Design review: a two-helix minibinder against an Actinomycetes NUDIX hydrolase

The target is a NUDIX hydrolase from Actinomycetes, and the sequence used here may be only one domain of it. Enzymes of this family typically cleave nucleoside diphosphates linked to another chemical group.

Target sequence: MEEFVDLVNANGEAVLRHVPRSEVRRRKNELISQGLFQPIVIVVVFDDDDRVIAQVRGTSKGDDGALEIDHVCGVVAAGEAWEEAGRREAAEEVGVELADLELIEQRVNVYQRYRSLAVARALGDPKVVNPHEVSRVFRASPEELRTMQADAASFVRGFFDDLNMALVRRHRLESALGVSMVPHGGRSA

The binder is a 63-residue minibinder.

Starting design: MERKVTEEEKKILEELKKETNSAMVAVNKLAQAMGDPDDPGIHRMDRSLGATLAAIDALLARS

Modelled complex:
């Protein structure tokens, strides 16, 4: 099935609609020279115990980061808002619905992408949905993820930068509202 | 307590945002020319420009 995207300028405004993704890959250099970017979404997803829901990219990714640890992420389809894409990717990659989806940042990155970075809370238990695309799904606290990094686990570039921005956003939100985004009195699962 | 930005300040911030986005486009072109978007210098520019955009957006939110 051919997928389509709406290419955006550096301000996130759609300029060239309904472009096949194969054409975007083939024309990457031309599109960069025109200041056109493929929109993506990245969602840092937390469960009710302040653990991150992460995926291990499937073996079908080959040299494109197969077996690297990543957040929920994917390309925003033509005609799709970043919120819709974030919810769709969460369902497709880790099998959860999202609550409290909040935008952190929108900007161009260095990989010819216009990224929407968001934070959200998972509803329900995560699972592998398509093992060709996602080889494993797991929950880990930010501290456990740092330990995994120190033990040479392979993360996609930017994983911890995105996590840190999400943690800062959650802390500011908790301070402003006087509430915790994570249930108090946590229990072992 | 944060004060609201004036219409003049908003215009300056919007222009600065456009200029910052243009710099990010140029970083993409440089990464392409170098053939290495993972170069540490490229990533330093990305993080700096990203932080600048975040600061601009935070100030614009006061309008």
């Amino acid at each position: 099935m051919e997928e389509f995207v709406d290419l955006v300028n550096a301000n996130g405004e759609a300029v060239l609609r309904h472009v096949p993704r194969s054409e975007v890959r083939r024309r990457k250099n031309e599109l960069i020279s025109q200041g056109l970017f493929q929109p993506i979404v990245i969602v840092v997803v937390f469960d009710d115990d302040d653990r991150v829901i992460a995926q291990v990219r499937g073996t079908s990714k080959g040299d494109d980061g197969a077996l690297e640890i990543d957040h929920v992420c994917g390309v925003v389809a033509a005609g799709e808002a970043w919120e819709e894409a974030g919810r769709r990717e969460a369902a497709e990659e880790v099998g959860v619905e999202l609550a409290d989806l909040e935008l952190i940042e929108q900007r161009v990155n260095v990989y010819q992408r216009y990224r929407s970075l968001a934070v959200a809370r998972a509803l329900g238990d995560p699972k592998v949905v398509n093992p060709h695309e996602v080889s494993r799904v797991f929950r880990a606290s930010p501290e456990e993820l740092r330990t995994m990094q120190a033990d040479a686990a392979s993360f996609v570039r930017g994983f911890f930068d995105d996590l840190n921005m999400a943690l800062v956003r959650r802390h500011r939100l908790e301070s402003a509202l006087g509430v915790s985004m994570v249930p108090h009195g946590g229990r072992s699962a | 307590m944060e004060r609201k930005v004036t219409e003049e300040e908003k215009k300056i911030l919007e222009e600065l945002k456009k200029e910052t986005n243009s710099a990010m486009v140029a970083v993409n072109k440089l990464a392409q020319a170098m053939g290495d978007p993972d170069d540490p210098g490229i990533h330093r520019m990305d993080r700096s420009l990203g932080a600048t955009l975040a600061a601009i957006d935070a100030l614009l939110a006061r309008s």

The site on the target combines an oily patch with polar and charged edges. I32 and F37 offer hydrophobic surface, beside N29 and S33. The strand residues E105, R107 and V108 lead into a loop, N109 to Q112, that includes V110 and Y111. A10 and N11 lie at one margin; R157, D161 and M165 lie at another. The binder's helix 1 covered A10, F37 and the 109–112 loop, while its interhelix loop and helix 2 reached Y111, R107 and R157. All structures and effects described here were computed from models of the interface; none was measured in the laboratory.

Each variant below was built on the working design of the moment and compared with it.

1. The first variant carried S22Q, on helix 1. S22 had no steady contact with the target, although its neighbor N21 sat against the target's A10. The swap is expected to enhance affinity, and Q22 was carried forward. The new side chain made only light contact with A10. Its greater length probably let it reach the target's edge, but so slight a contact explains little of the gain.

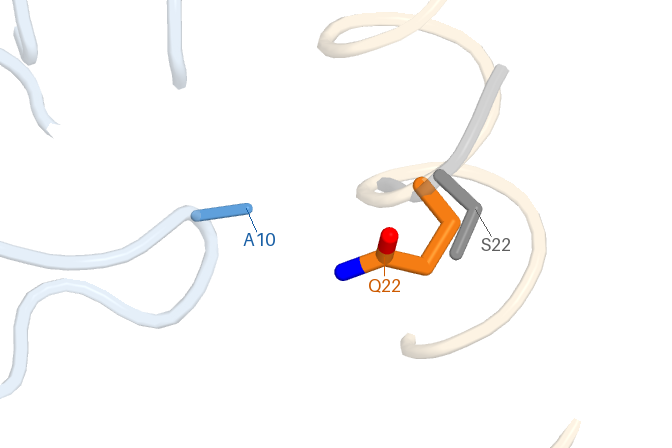
Close-up of S22Q near the target's A10, with the old side chain in gray, the new one in orange and the target in blue. Only one of the repeated predictions is pictured each time, with dashes for its possible hydrogen bonds; a bond that most other predictions lack is treated as absent in the text.

2. Next came M24F, also on helix 1, where M24 lay against the target's V108 and N109. This variant scored below the working design, so M24 stayed. F24 contacted R107 instead, and nearby N28 lost its packing on F37 and its hydrogen bond to the backbone of Q112. K29 also lost S33, while H43 gained a hydrogen bond to D161. The bulkier, more rigid aromatic ring probably fitted this spot less well than flexible methionine.

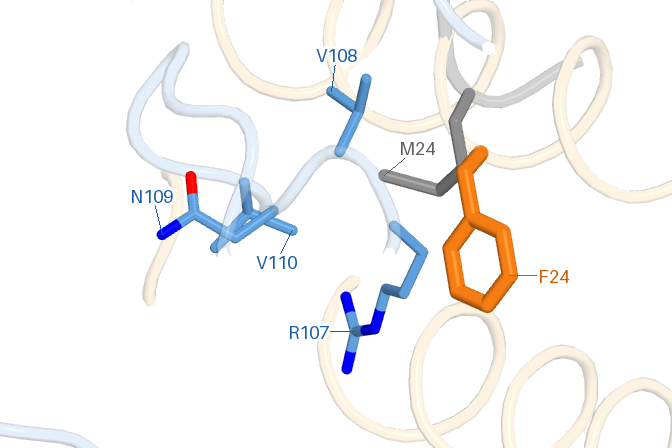
Close-up of M24F with the target's R107, V108, N109 and V110.

3. Q32I changed a helix 1 residue that had rested on the target's N29 and I32. The variant ranked lower than the working design, and Q32 was kept. I32 of the binder still met I32 of the target but no longer N29. Elsewhere, N28 lost F37, and both D38 and H43 lost their packing on Y111. Removing the polar amide may have cost the contact with N29, though the more distant losses could matter as much.

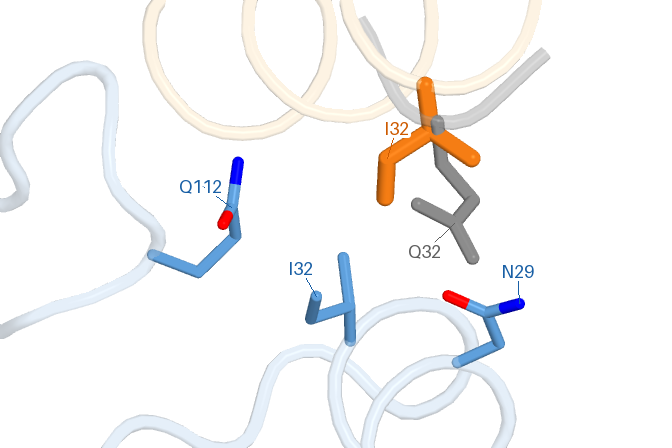
Close-up of Q32I with the target's N29, I32 and Q112.

4. N28K altered a central position of helix 1. N28 had packed on the target's F37 and V110, and its side chain had hydrogen-bonded to the backbone of N109 and Q112. The swap is expected to reduce affinity severely, and it was dropped. The model did not settle on a binding arrangement that could be trusted, so no new contacts can be read. A likely reason is that lysine's long, charged chain could not replace the compact, neutral amide.

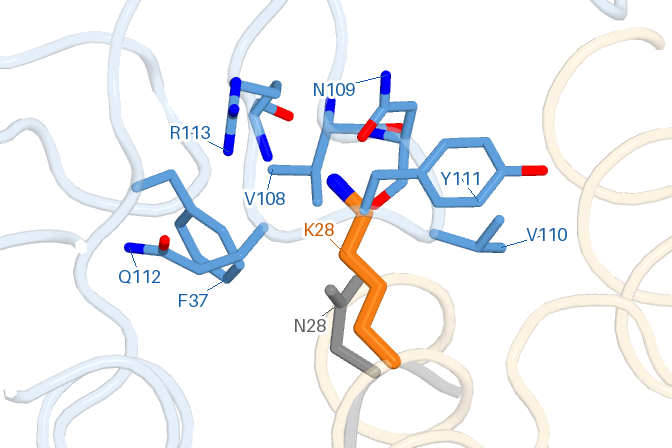
Close-up of N28K, laid onto the earlier pose, with the target's F37, V108, N109, V110, Y111, Q112 and R113.

5. H43Q moved to helix 2, where H43 had hydrogen-bonded to the target's Y111 and packed on Y111 and R157. The variant scored above the working design, and Q43 was adopted. Q43 kept the hydrogen bond to Y111 but showed less packing than histidine had. The contacts therefore account for why the swap was tolerated, not for why it ranked higher.

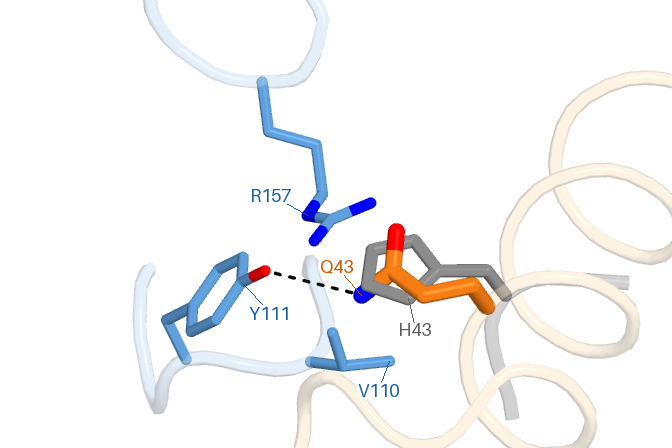
Close-up of H43Q with the target's V110, Y111 and R157.

6. V25E replaced a helix 1 valine that had packed on the target's F37. It is expected to hurt binding badly, so V25 remained. Again the model gave no dependable placement of the binder, and the contacts of E25 are unknown. The probable cause is the burden of putting a negative charge against an aromatic, hydrophobic surface.

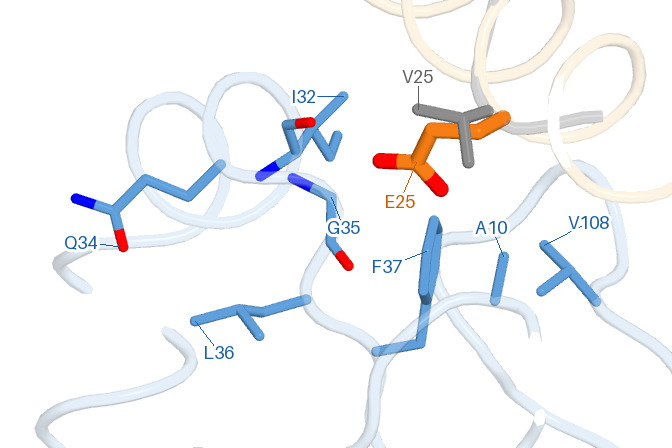
Close-up of V25E, laid onto the earlier pose, with the target's A10, I32, Q34, G35, L36, F37 and V108.

7. Three swaps were made together: A31V and Q32V on helix 1, and A54R on helix 2. A31 had only grazed the target's V110, Q32 had packed on N29 and I32, and A54 had made no steady contact. The combination is expected to help, and all three were carried forward. V31 still only grazed V110, and V32 held both N29 and I32. R54 formed a salt bridge with E105 and packed on M165, although it also sat near the like-charged R107. The new salt bridge is a plausible contributor, but nothing here separates the three effects.

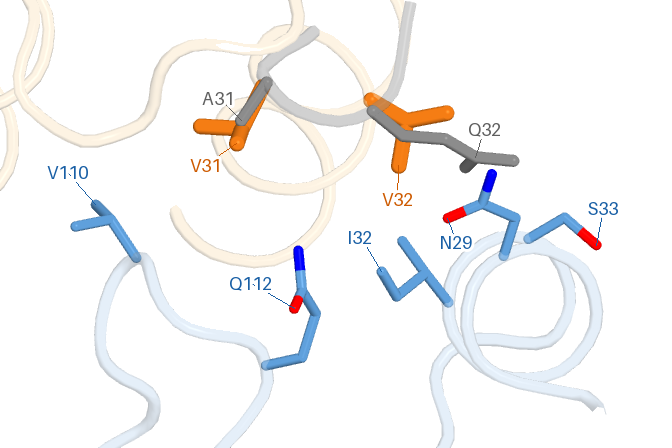
Close-up of Q32V and A31V with the target's N29, I32, S33, V110 and Q112.

8. S48A was made on helix 2, at a residue with no steady target contact. The variant ranked level with the working design, which was left unchanged. A48 made no steady contact either. Trading one small side chain for another away from the interface would be expected to matter little.

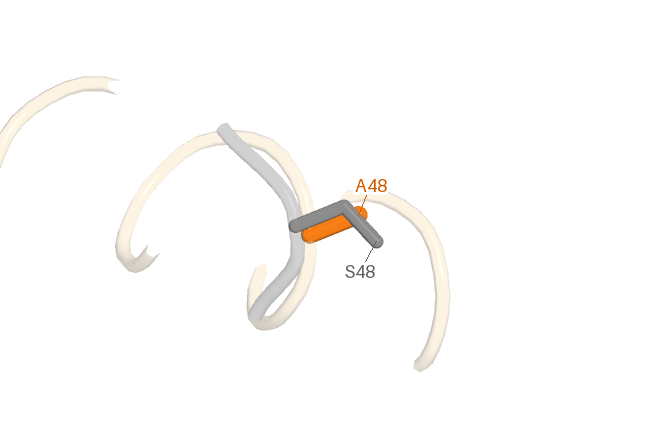
Close-up of S48A, with no target residue near enough to be drawn.

9. E8K reversed a charge on helix 1, again at a position without steady target contact. Its predicted effect was close to neutral, and E8 was retained. K8 touched nothing on the target. Distance from the interface probably explains why even a change from negative to positive made so little difference.

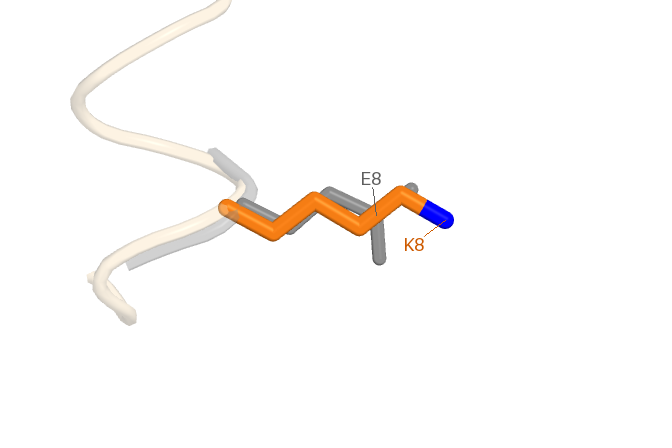
Close-up of E8K, with no target residue near enough to be drawn.

10. N28Q returned to the position that held the target's F37 and V110 and the backbone of N109 and Q112. The longer amide is expected to reduce affinity, and N28 stayed in place. Yet Q28 kept all those contacts, added packing on V108 and gained a hydrogen bond to the backbone of V110. The contact list does not explain the loss; the extra length may simply fit less comfortably.

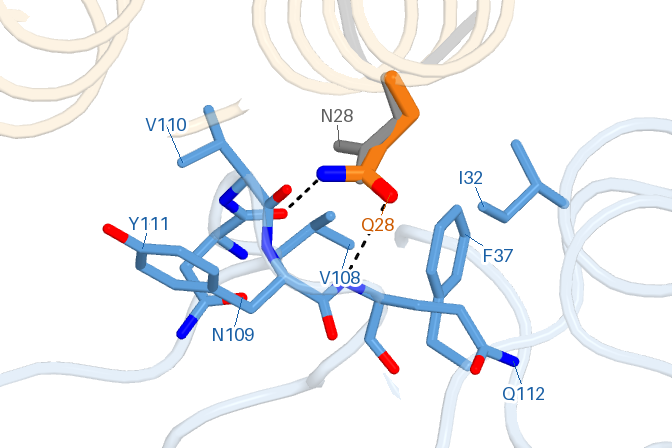
Close-up of N28Q with the target's I32, F37, V108, N109, V110, Y111 and Q112.

11. This variant combined V5I, E19A and M24F. V5 and E19 had no steady target contact, whereas M24 packed on V108 and N109. Together the swaps scored below the working design, and none was kept. I5 and A19 still touched nothing, while F24 shifted to R107. Q43 lost its hydrogen bond to Y111, and N28 and I42 lost V110. The result agrees with the earlier M24F variant, so the phenylalanine is a reasonable suspect, though the grouping leaves its share unproven.

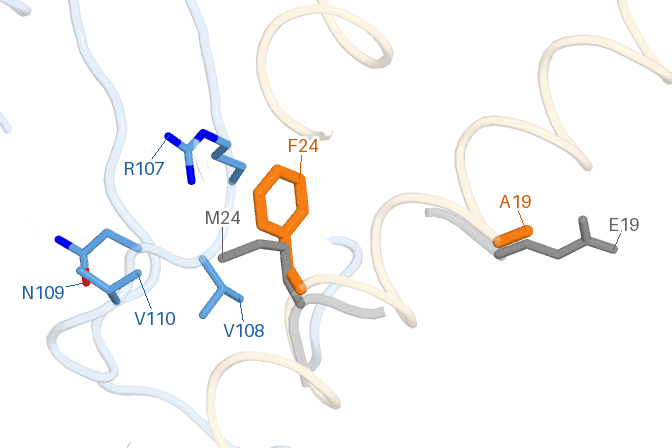
Close-up of M24F and E19A with the target's R107, V108, N109 and V110.

12. P37I changed the loop between the helices, where P37 had packed on the target's Y111. The variant ranked lower, and the proline was retained. I37 kept Y111 and added V110, but neighboring D38 lost its hydrogen bond to Y111 and its packing on R157. Losing proline's rigidity may have disturbed the loop that positions D38.

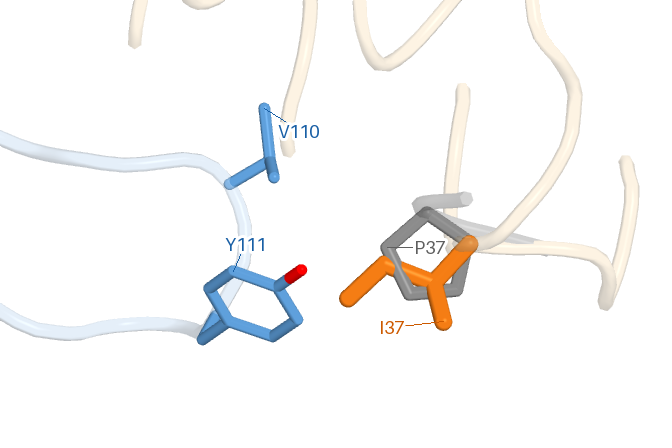
Close-up of P37I with the target's V110 and Y111.

13. N21D tested helix 1 at the target's margin. The side chain of N21 had hydrogen-bonded to N11 and to the backbone of A10, and had packed on A10. The swap is expected to hurt greatly, and N21 was kept. D21 still packed on A10 but lost both hydrogen bonds; N28 also lost F37 and V110. An acid cannot offer the hydrogen-bonding pattern of a neutral amide, which probably mattered here.

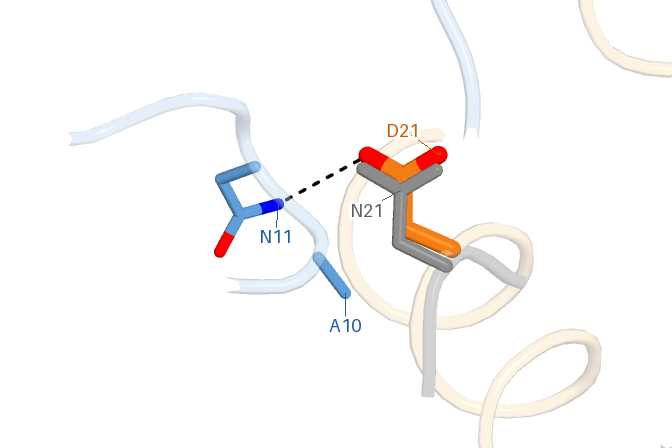
Close-up of N21D with the target's A10 and N11.

14. V32E placed an acid on helix 1 where V32 had packed on the target's N29 and I32. A large drop in affinity is predicted, and V32 stayed. No reliable bound arrangement emerged, so the new contacts cannot be described. Charge in place of an oily side chain facing I32 is the likely problem.

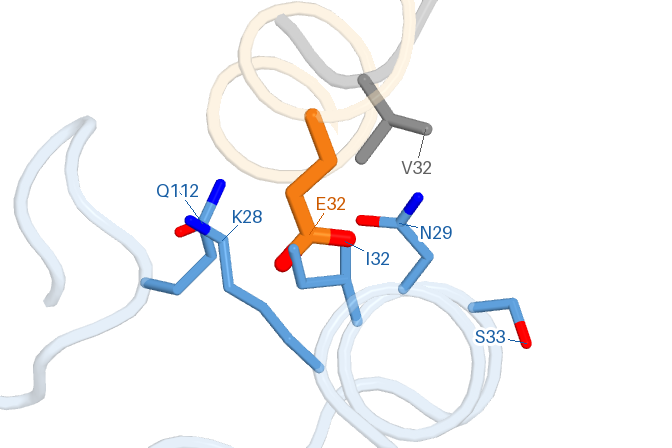
Close-up of V32E, laid onto the earlier pose, with the target's K28, N29, I32, S33 and Q112.

15. M24S, V31I and L53Q were combined. M24 had packed on V108 and N109, V31 had grazed V110, and L53 on helix 2 had packed on R107. The trio scored far below the working design and was set aside. S24 kept V108 but lost N109, I31 packed on V110, and Q53 still met R107. D38 lost its packing on R157. The shorter, polar S24 may have left contact surface unfilled, but the separate effects cannot be assigned.

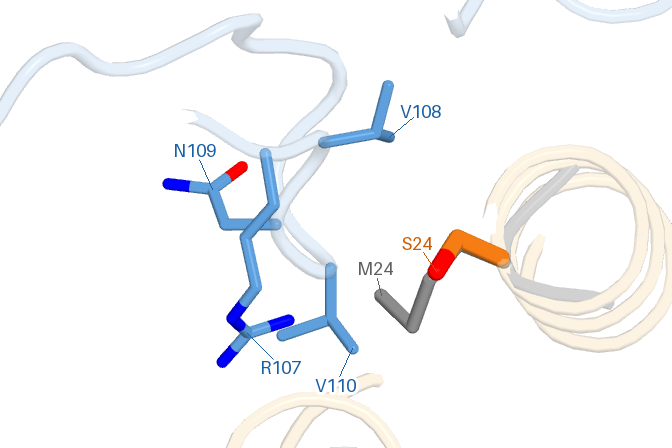
Close-up of M24S with the target's R107, V108, N109 and V110.

The overall best was therefore the design from the seventh variant, carrying S22Q, A31V, Q32V, H43Q and A54R. It ranked far above the starting design, and its interface was modelled with confidence.

Final design: MERKVTEEEKKILEELKKETNQAMVAVNKLVVAMGDPDDPGIQRMDRSLGATLRAIDALLARS

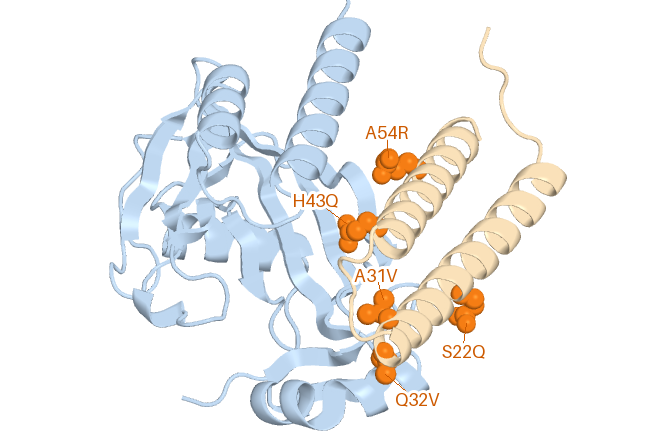
The whole final complex, with the target in pale blue, the binder in pale orange and the side chains that differ from the start as orange spheres.

For this target, the predictions favor a helix 1 that keeps compact amides at N21 and N28, both hydrogen-bonding to the target's backbone. Aspartate at 21, and glutamine or especially lysine at 28, ranked lower. V25 should stay hydrophobic against F37; glutamate there was strongly disfavored. Position 24 favored methionine over phenylalanine, while serine was tried only in company. Position 32 accepted valine within a successful group; isoleucine ranked below glutamine in an earlier background, and glutamate was strongly disfavored. So greasiness alone does not settle that choice, but an acid should be avoided.

At the other end, P37 is worth keeping beside D38, which pairs with R157 and bonds to Y111. Glutamine was preferred to histidine at 43. D46 faces R107 with opposite charge, though it was never varied. R54 offers a sensible partner for E105, with its individual benefit still unproven. Positions 8 and 48 lie away from the contacts, and the single swaps tried there changed little.